# Interface substitutions in a minibinder against YwlF

The target is the bacterial putative sugar phosphate isomerase YwlF.

Target sequence: MSAKKVSIGCDHGGFELKERLKKFLEDKGFEVTDHGCYSKESVDYPKFVTPVAADVLSGKADKGIVICTTGIGVSITANKIKGIRCALCHNEHTARMTRLHNDTNMLALGAAEVSEVMADTIAEIFLTTDFSGEAKHQRRIDLITAVEAGEEI

Starting binder sequence: DDDYDEDYVREENRELYRERGGDYARLLFLDLKRWYERRGYSRSQIKRLLRQHFRRYYGEDVYQELLRYWQ

Structure prediction before any mutation:
């Protein structure tokens, strides 16, 4: 089991899913740090993505999970933060592949795009699947890092 | 080839199924069924989508076991 400490955050559209997912992960023995939001009142999703990403980058959390209505906005925001690779996942396959091949450190979910039990399934696979370590995938991750740094590839 | 290994992925998902017991997979199956129903899919569309999902990611035998909960 590769992850134990998880940082989570959501906007108002993801609030109910986040609360349910938090309980699921705590029941599975994960240590969850919750950055909100804390109600269904409207909030701008980038404001909770940054503290989740900060936890991941500092090592306070092993992985981060961010949730909004479609997952798209939180995914875009997270991927603007240097050192973050965030995957928007919809099923078991994308959750497993992004860990095996992309060594992602954050997961994005759309509360309107996945069922509650599918969200649990995606999160558990994401948190428990190790990076494959294959040279071709590492090479591609290095190219992503080069793009992030503004380097010619 | 760079592509994923379907047999490897399916076996990993089957292991998750075994670790959680049949109840977890049953809960996922029924949850997805209700999710598609709320989105307006017909009974035949939902059955086809669930078979496609579980056959691909878990195996046909798992799907057939889960089909018992289609009532």
């Amino acid at each position: 089991m590769s992850a134990k400490k998880v940082s989570i955050g959501c906007d108002h559209g993801g609030f109910e899913l986040k609360e349910r997912l938090k309980k699921f992960l705590e029941d599975k023995g994960f240590e969850v740090t919750d950055h909100g939001c804390y109600s269904k009142e409207s909030v701008d999703y980038p404001k909770f993505v940054t503290p989740v990403a900060a936890d991941v980058l500092s090592g306070k959390a092993d992985k981060g999970i961010v949730i909004c209505t479609t997952g798209i906005g939180v995914s875009i925001t997270a991927n603007k933060i240097k050192g973050i690779r965030c995957a928007l996942c919809h099923n078991e396959h994308t959750a497993r592949m992004t860990r095996l091949h992309n060594d992602t450190n954050m997961l994005a979910l759309g509360a309107a795009e996945v069922s509650e039990v599918m969200a649990d399934t995606i999160a558990e696979i994401f948190l428990t699947t190790d990076f494959s370590g294959e040279a071709k995938h590492q090479r591609r991750i290095d190219l992503i890092t080069a793009v992030e740094a503004g380097e010619e590839i | 080839d760079d592509d994923y290994d379907e047999d490897y992925v399916r076996e990993e998902n089957r292991e998750l199924y075994r670790e959680r017991g049949g109840d977890y997979a049953r809960l996922l199956f029924l949850d997805l069924k209700r999710w598609y129903e709320r989105r307006g899919y017909s009974r035949s569309q939902i059955k086809r989508l669930l078979r496609q999902h579980f056959r691909r990611y878990y195996g046909e035998d798992v799907y057939q076991e889960l089909l018992r909960y289609w009532q």

All structures and outcomes here are computed predictions, and none has been measured in the laboratory.

## Target residues 115–118 and the surrounding contacts

Trial 1. If D2T+Y8L+D31A is applied to the starting design, predicted binding drops sharply. Binder D2 forms salt bridges with target K136 and R140, and binder Y8 rests against target L100. Binder D31, in helix 2, hydrogen-bonds to target S115 and the V117 backbone. Threonine lacks the charge for those bridges and alanine has no side-chain polar group, so either loss could matter, although the variant cannot be placed reliably on the target.

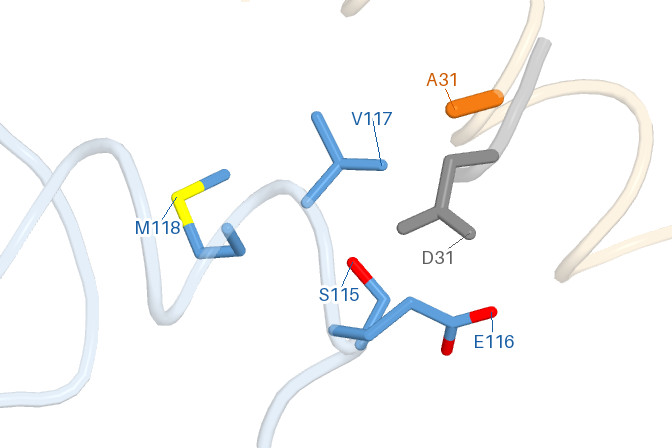
D31A beside target S115, E116, V117 and M118, with the old side chain in gray, the new one in orange and target residues in blue. Only one of the repeated predictions is pictured each time, with dashes for its possible hydrogen bonds; the discussion ignores those that don't recur across predictions.

Trial 2. Following L16F+R20Y+H53Y, the binder is expected to hold the target less tightly. In the starting binder, L16 touches target I125, R20 pairs with target E124, and H53, in helix 3, hydrogen-bonds to target E92. The variant's position is uncertain, but it gives up a charge pair and may lack room for its new rings.

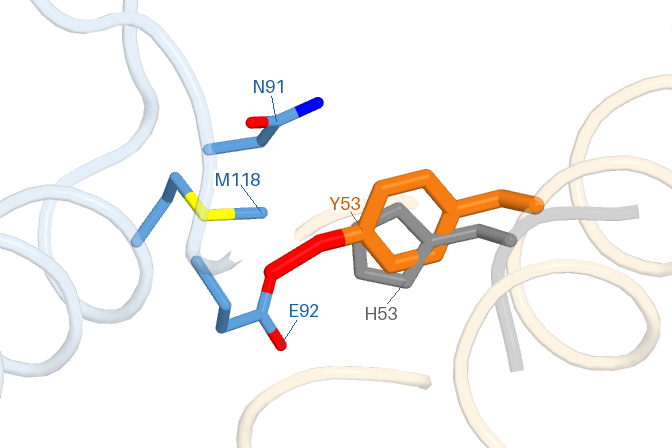
H53Y with target N91, E92 and M118.

Trial 3. The predicted effect of D2H+D31T+L32I is to reduce binding greatly. The binder again loses the acid that pairs with target K136 and R140. Its helix 2 also gains two β-branched residues, one facing target S115 and V117 and the other replacing the leucine against target M118. Such side chains tend to fit helices poorly, a possible cause that cannot be checked without a dependable model of the complex.

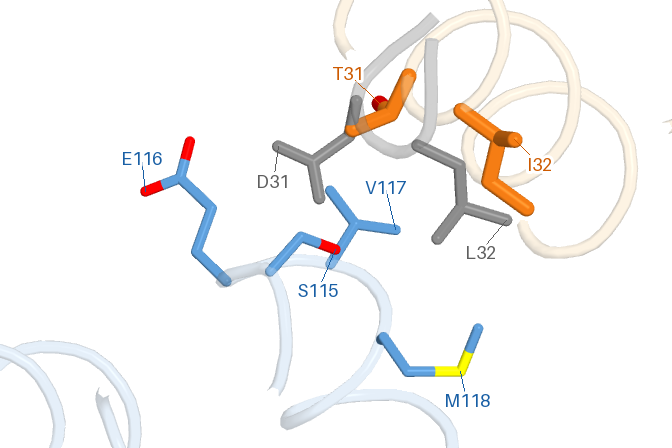
D31T+L32I near target S115, E116, V117 and M118.

Trial 4. With L16N+L28V+D31N swapped in, the design is modelled as a much weaker binder. Binder L16 lies against target I125, and binder L28 covers target V117 and M118. Polar asparagine and shorter valine would both offer less nonpolar surface there, while binder N31 alters the hydrogen-bonding group facing target S115. The new contacts are unresolved.

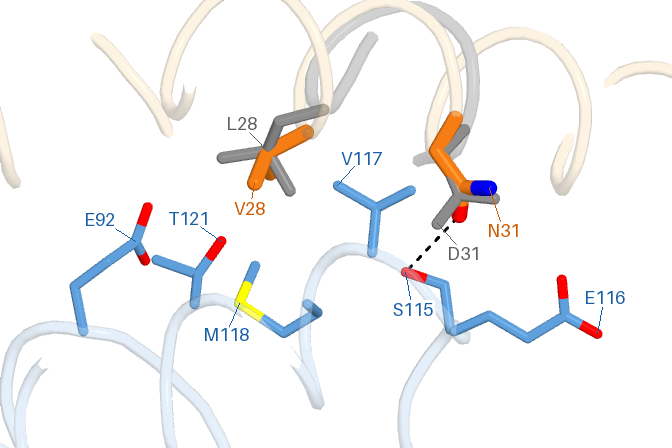
L28V+D31N among target E92, S115, E116, V117, M118 and T121.

Trial 5. If the binder carries N13L+D31N+Y58H, computed binding falls steeply. All three original residues make hydrogen bonds: binder N13 to target R96, binder D31 to target S115 and V117, and binder Y58 to target E92. A leucine side chain cannot make such a bond, and histidine has less reach than tyrosine. No clear binding arrangement emerges to show which change matters most.

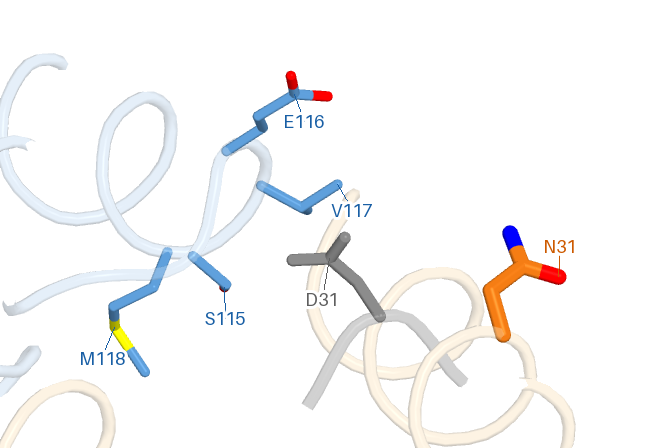
D31N, overlaid on the earlier design's pose, with target S115, E116, V117 and M118.

Trial 6. After V9E+R20P+D31R, the binder is predicted to bind less tightly, leaving the starting design as the running best. Binder V9 contacts target R96 and binder D31 sits near target E116, so both new charges look complementary. Proline, however, removes the salt bridge to target E124 and may distort binder helix 1. The modelled complex is too uncertain to show whether either new charge finds its partner.

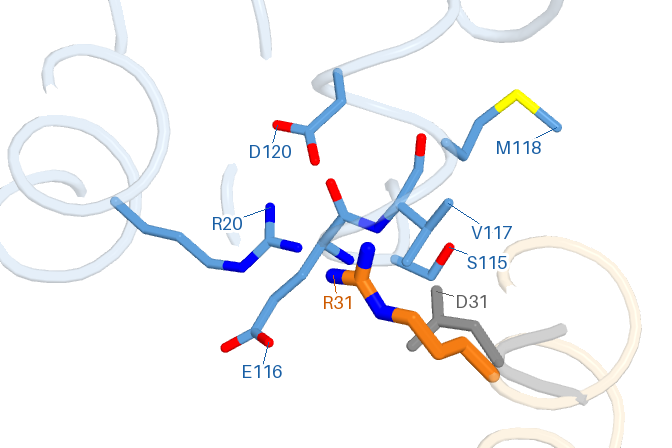
Binder D31R, superimposed on the earlier pose, with target R20, S115, E116, V117, M118 and D120.

## The target's 112–115 loop and the H93 patch

Trial 7. The computed effect of V9T+W35F+R39K is to boost binding, and this variant becomes the running best. Where binder V9 touched target R96, the similarly sized T9 contacts target H93 and hydrogen-bonds to it. Binder F35 keeps tryptophan's contacts with target E113, V114 and S115 and adds A112. Binder K39 preserves the hydrogen bond to the target A112 backbone, and binder N13 gains contact with target E92. The new hydroxyl and a better-seated ring are both plausible contributors.

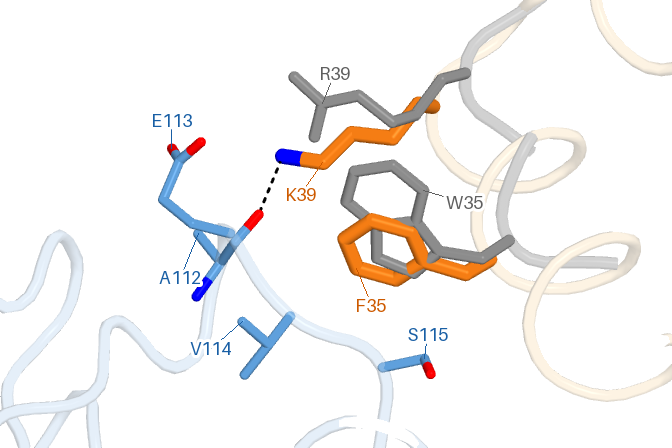
W35F+R39K along target A112, E113, V114 and S115.

Trial 8. Swapping in Y4Q+T9L+F35M yields a weaker predicted binder. Binder Q4 loses tyrosine's contact with target H93, and binder L9 trades the hydrogen bond to that histidine for packing against target R96 and M97. Binder M35 reaches only V114 and S115 of the target loop, and binder Y8 leaves target L100. The decline may reflect a looser hold on both patches.

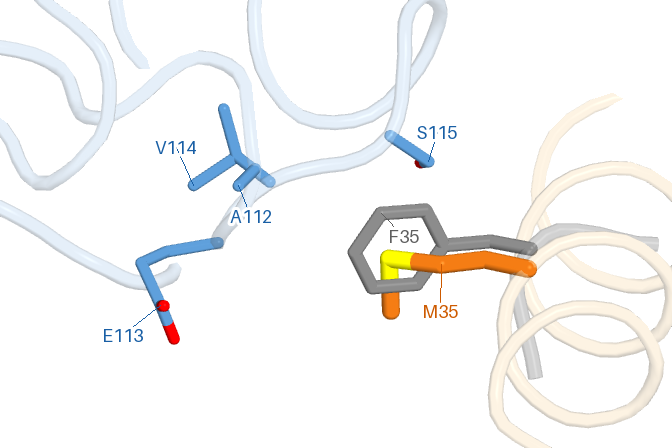
F35M beside target A112, E113, V114 and S115.

Trial 9. If D3P+E11R+Y57W is applied, predicted binding rises, and all three substitutions are carried forward. Binder P3 gives up a salt bridge to target R140 and a backbone hydrogen bond to target H101. Binder position 11 has no lasting target contact before or after. In binder helix 3, W57 stays against target H93 but drops tyrosine's contact with target N91. Elsewhere, binder D5 now meets target M97 and binder T9 meets target R96. Proline often suits the start of a helix and might help seat helix 1, but the contacts do not clearly explain the gain.

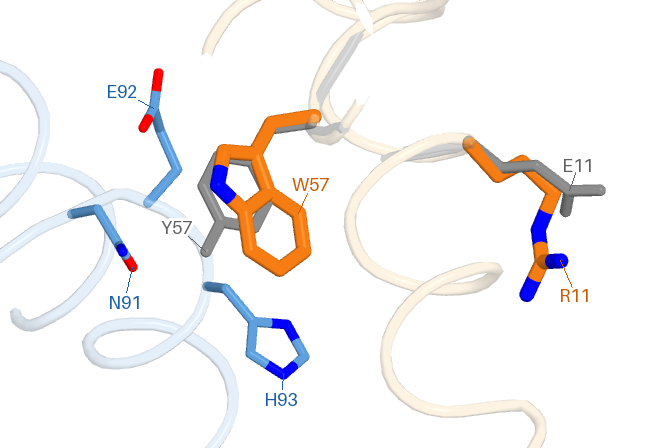
E11R+Y57W, shown with target N91, E92 and H93.

Trial 10. Following R26K+L27A+Y63F, the binder is expected to bind about as tightly as the running best, which is retained. Binder positions 26 and 63 make no persistent contact in either form, and position 27 only grazes target V117, whether leucine or alanine. The flat result fits their peripheral location.

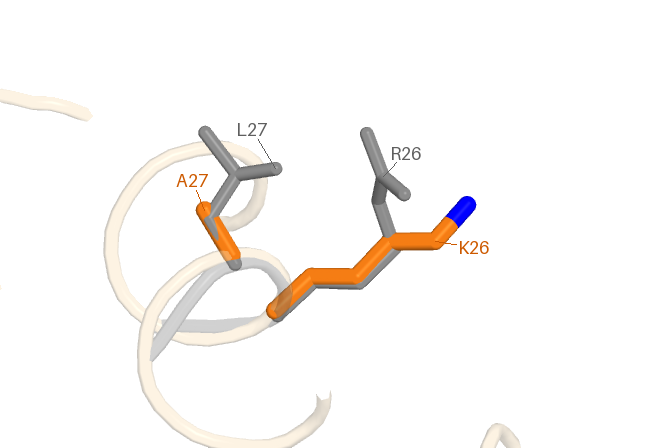
R26K+L27A, with no target residue near enough to be drawn.

Trial 11. The modelled effect of R20F+F35W+W57Y is to reduce binding. Binder F20 loses the salt bridge to target E124 and finds no replacement. The other two substitutions restore starting residues, with binder W35 covering the same target loop residues as F35, and binder Y57 touching target N91 and H93. Contacts also lapse between binder T9 and target R96, binder N13 and target E92, and binder D31 and the target E116 backbone, suggesting a broad loosening.

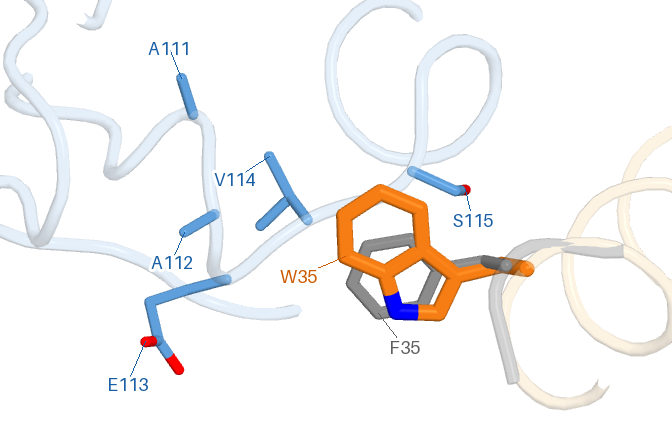
F35W against target A111, A112, E113, V114 and S115.

Trial 12. With L27F+L28S+F35L swapped in, the design ends up a far weaker predicted binder. Serine removes the leucine that covers target V117 and M118, while binder position 35 loses its ring against the target loop. Added bulk at binder position 27, on the fringe of target V117, apparently cannot compensate, although the variant has no trustworthy placement.

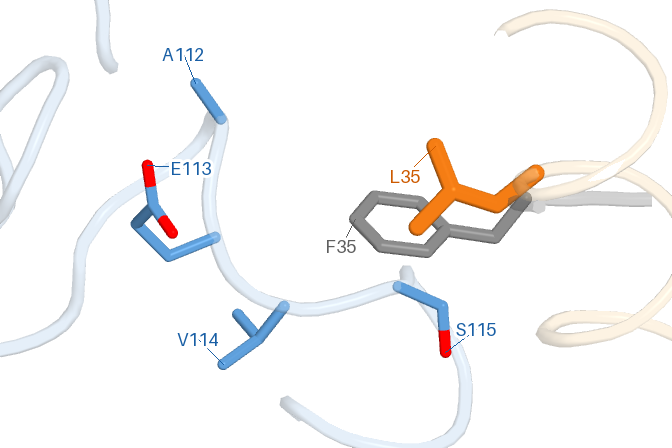
F35L, laid over the earlier pose, with target A112, E113, V114 and S115.

Trial 13. If D5T+E12Q+F35V is introduced, computed binding goes down sharply. Binder D5 and E12 lie against target M97 and R96, respectively, and glutamine removes a negative charge beside that arginine. Valine is probably too short to span target residues 112–115 as binder F35 does. Both ideas rest on the old contacts, since the new ones cannot be assigned.

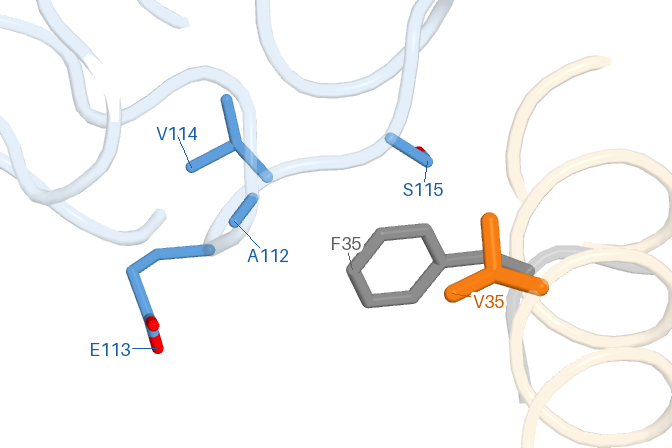
F35V, mapped onto the earlier pose, beside target A112, E113, V114 and S115.

Trial 14. After D31I+F35S+W57S, the binder is predicted to bind much less tightly. Isoleucine cannot reproduce the hydrogen bonds from binder D31 to target S115 and the E116 and V117 backbone. The serines remove the rings that meet the target loop and target H93. Disturbing these sites together may be why no well-defined complex results.

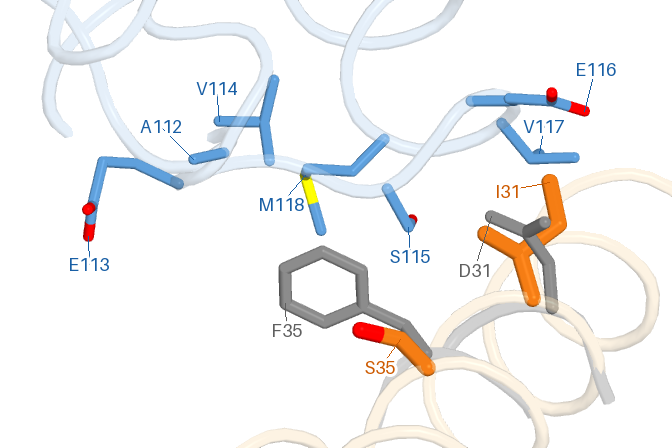
D31I+F35S, overlaid on the earlier pose, along target residues A112 through M118.

## Polar contacts around target R96 and E116

Trial 15. The expected effect of N13R+L32F+H53E is to cut binding severely. Binder N13 hydrogen-bonds to target R96 and binder H53 to target E92, so each replacement would confront its partner with a like charge. Phenylalanine may also crowd target M118, where binder L32 fits. Repulsion and crowding remain inferences, because the variant's orientation is unsettled.

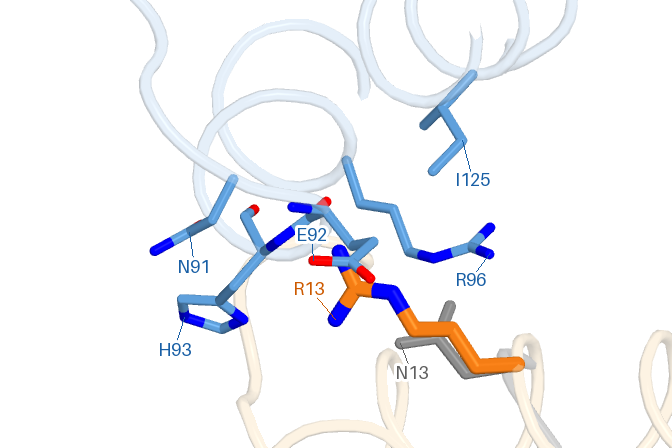
N13R among target N91, E92, H93, R96 and I125.

Trial 16. Swapping in E15R+L27A+D31S gives a stronger predicted binder, which becomes the running best. Binder position 15 has no stable target contact in either form, and A27 skims target V117 as leucine did. Binder S31 loses the hydrogen bond to the target E116 backbone, but keeps those to target S115 and the V117 backbone and still packs against V117. It also removes a negative charge beside target E116. Relief of that repulsion is an attractive explanation, though D31S is not tested alone.

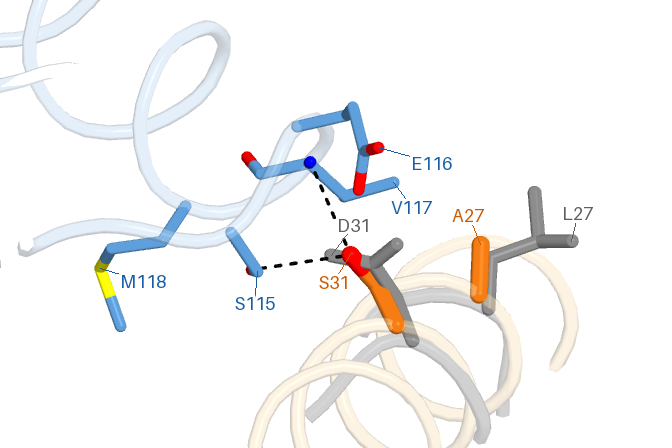
L27A+D31S near target S115, E116, V117 and M118.

Trial 17. If Y8E+R20L+R38A is applied, modelled binding declines. Binder Y8 lies across target R96 and L100, whereas the glutamate merely brushes L100. Binder R20 and R38 form salt bridges with target E124 and E116, respectively, and neither replacement maintains a contact. Binder T9 also parts from target R96. Lost charge pairing and reduced packing could each contribute.

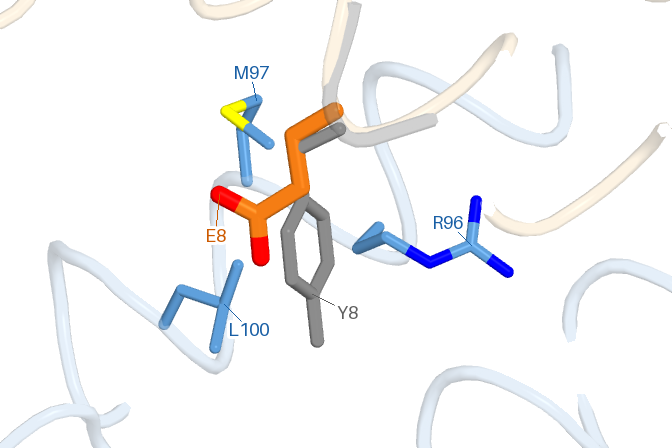
Y8E with target R96, M97 and L100.

Trial 18. Following E12Q+F35Q+K39S, the binder is expected to hold the target far less tightly. The acid beside target R96 becomes neutral, and the ring on the target loop gives way to a flexible polar chain. Serine is probably too short to reach the target A112 backbone as binder K39 does. The prediction offers no firm geometry for separating these effects.

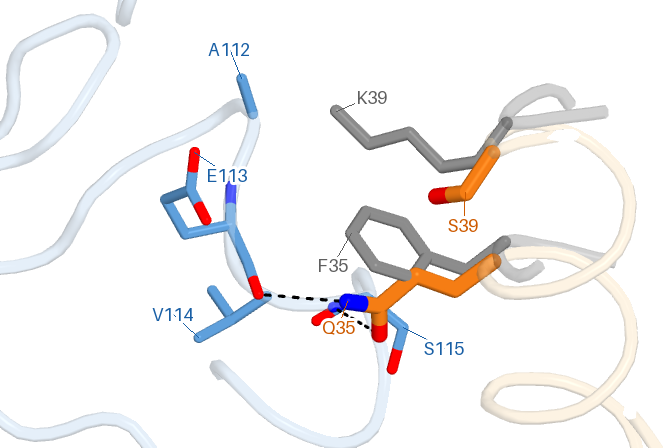
F35Q+K39S along target A112, E113, V114 and S115.

Trial 19. The predicted effect of T9I+L32F+R38H is to reduce binding greatly, so the running best stands. Isoleucine lacks the hydroxyl of binder T9, which hydrogen-bonds to target H93, and the shorter, mostly neutral histidine is unlikely to sustain the salt bridge to target E116. Phenylalanine may again be too bulky against target M118, though the variant's contacts remain undetermined.

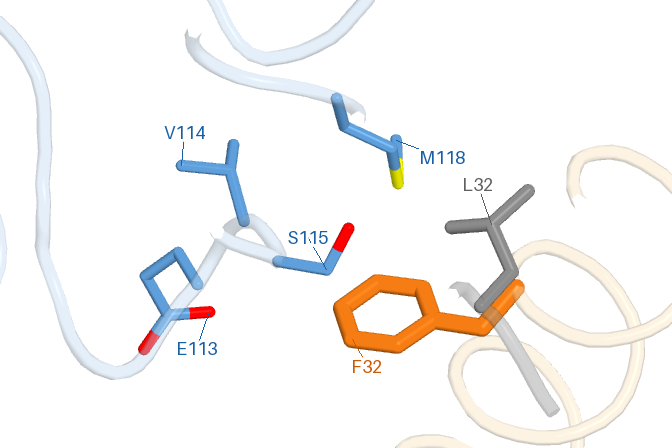
L32F beside target E113, V114, S115 and M118.

## The interface as a whole

The best design overall comes from trial 16 and is predicted to bind far better than the starting design, from which it differs by D3P+V9T+E11R+E15R+L27A+D31S+W35F+R39K+Y57W.

Final binder sequence: DDPYDEDYTRRENRRLYRERGGDYARALFLSLKRFYERKGYSRSQIKRLLRQHFRRWYGEDVYQELLRYWQ

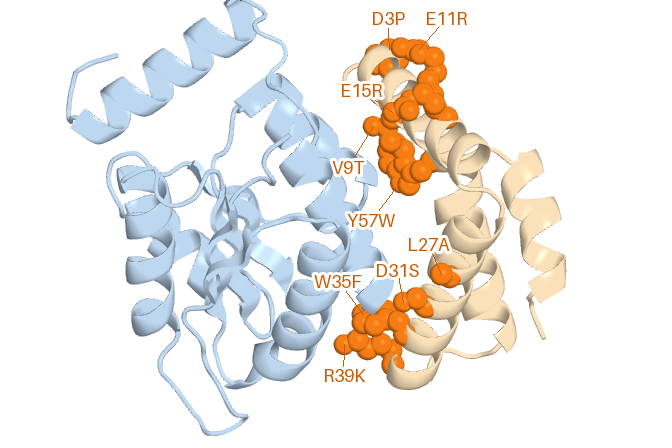
The final complex, with the target in pale blue, the binder in pale orange and side chains that differ from the start as orange spheres.

Because every trial combines substitutions, the preferences at single positions are inferred. On binder helix 2, the predictions favor phenylalanine at position 35 against the target's 112–115 loop, and leucines at 28 and 32 over target V117 and M118. At binder position 31 they favor a small, neutral hydrogen-bonding residue, specifically serine, since variants carrying alanine, threonine, asparagine, isoleucine or arginine all fare worse than their aspartate-bearing parents. Long basic side chains suit binder positions 38 and 39, which reach target E116 and the A112 backbone.

On binder helix 1, the favored pattern is tyrosine at 8 against target R96 and L100, threonine at 9 for target H93, glutamate at 12 and asparagine at 13 beside target R96, and arginine at 20 opposite target E124. Binder helix 3 contributes hydrogen bonds from H53 and Y58 to target E92, and the aromatic W57 against target H93.

The predictions disfavor combinations that remove the ring at binder position 35, shrink or reshape the leucines at 28 and 32, give up the salt bridges to target E116 and E124, or set like charges against target E92 and R96.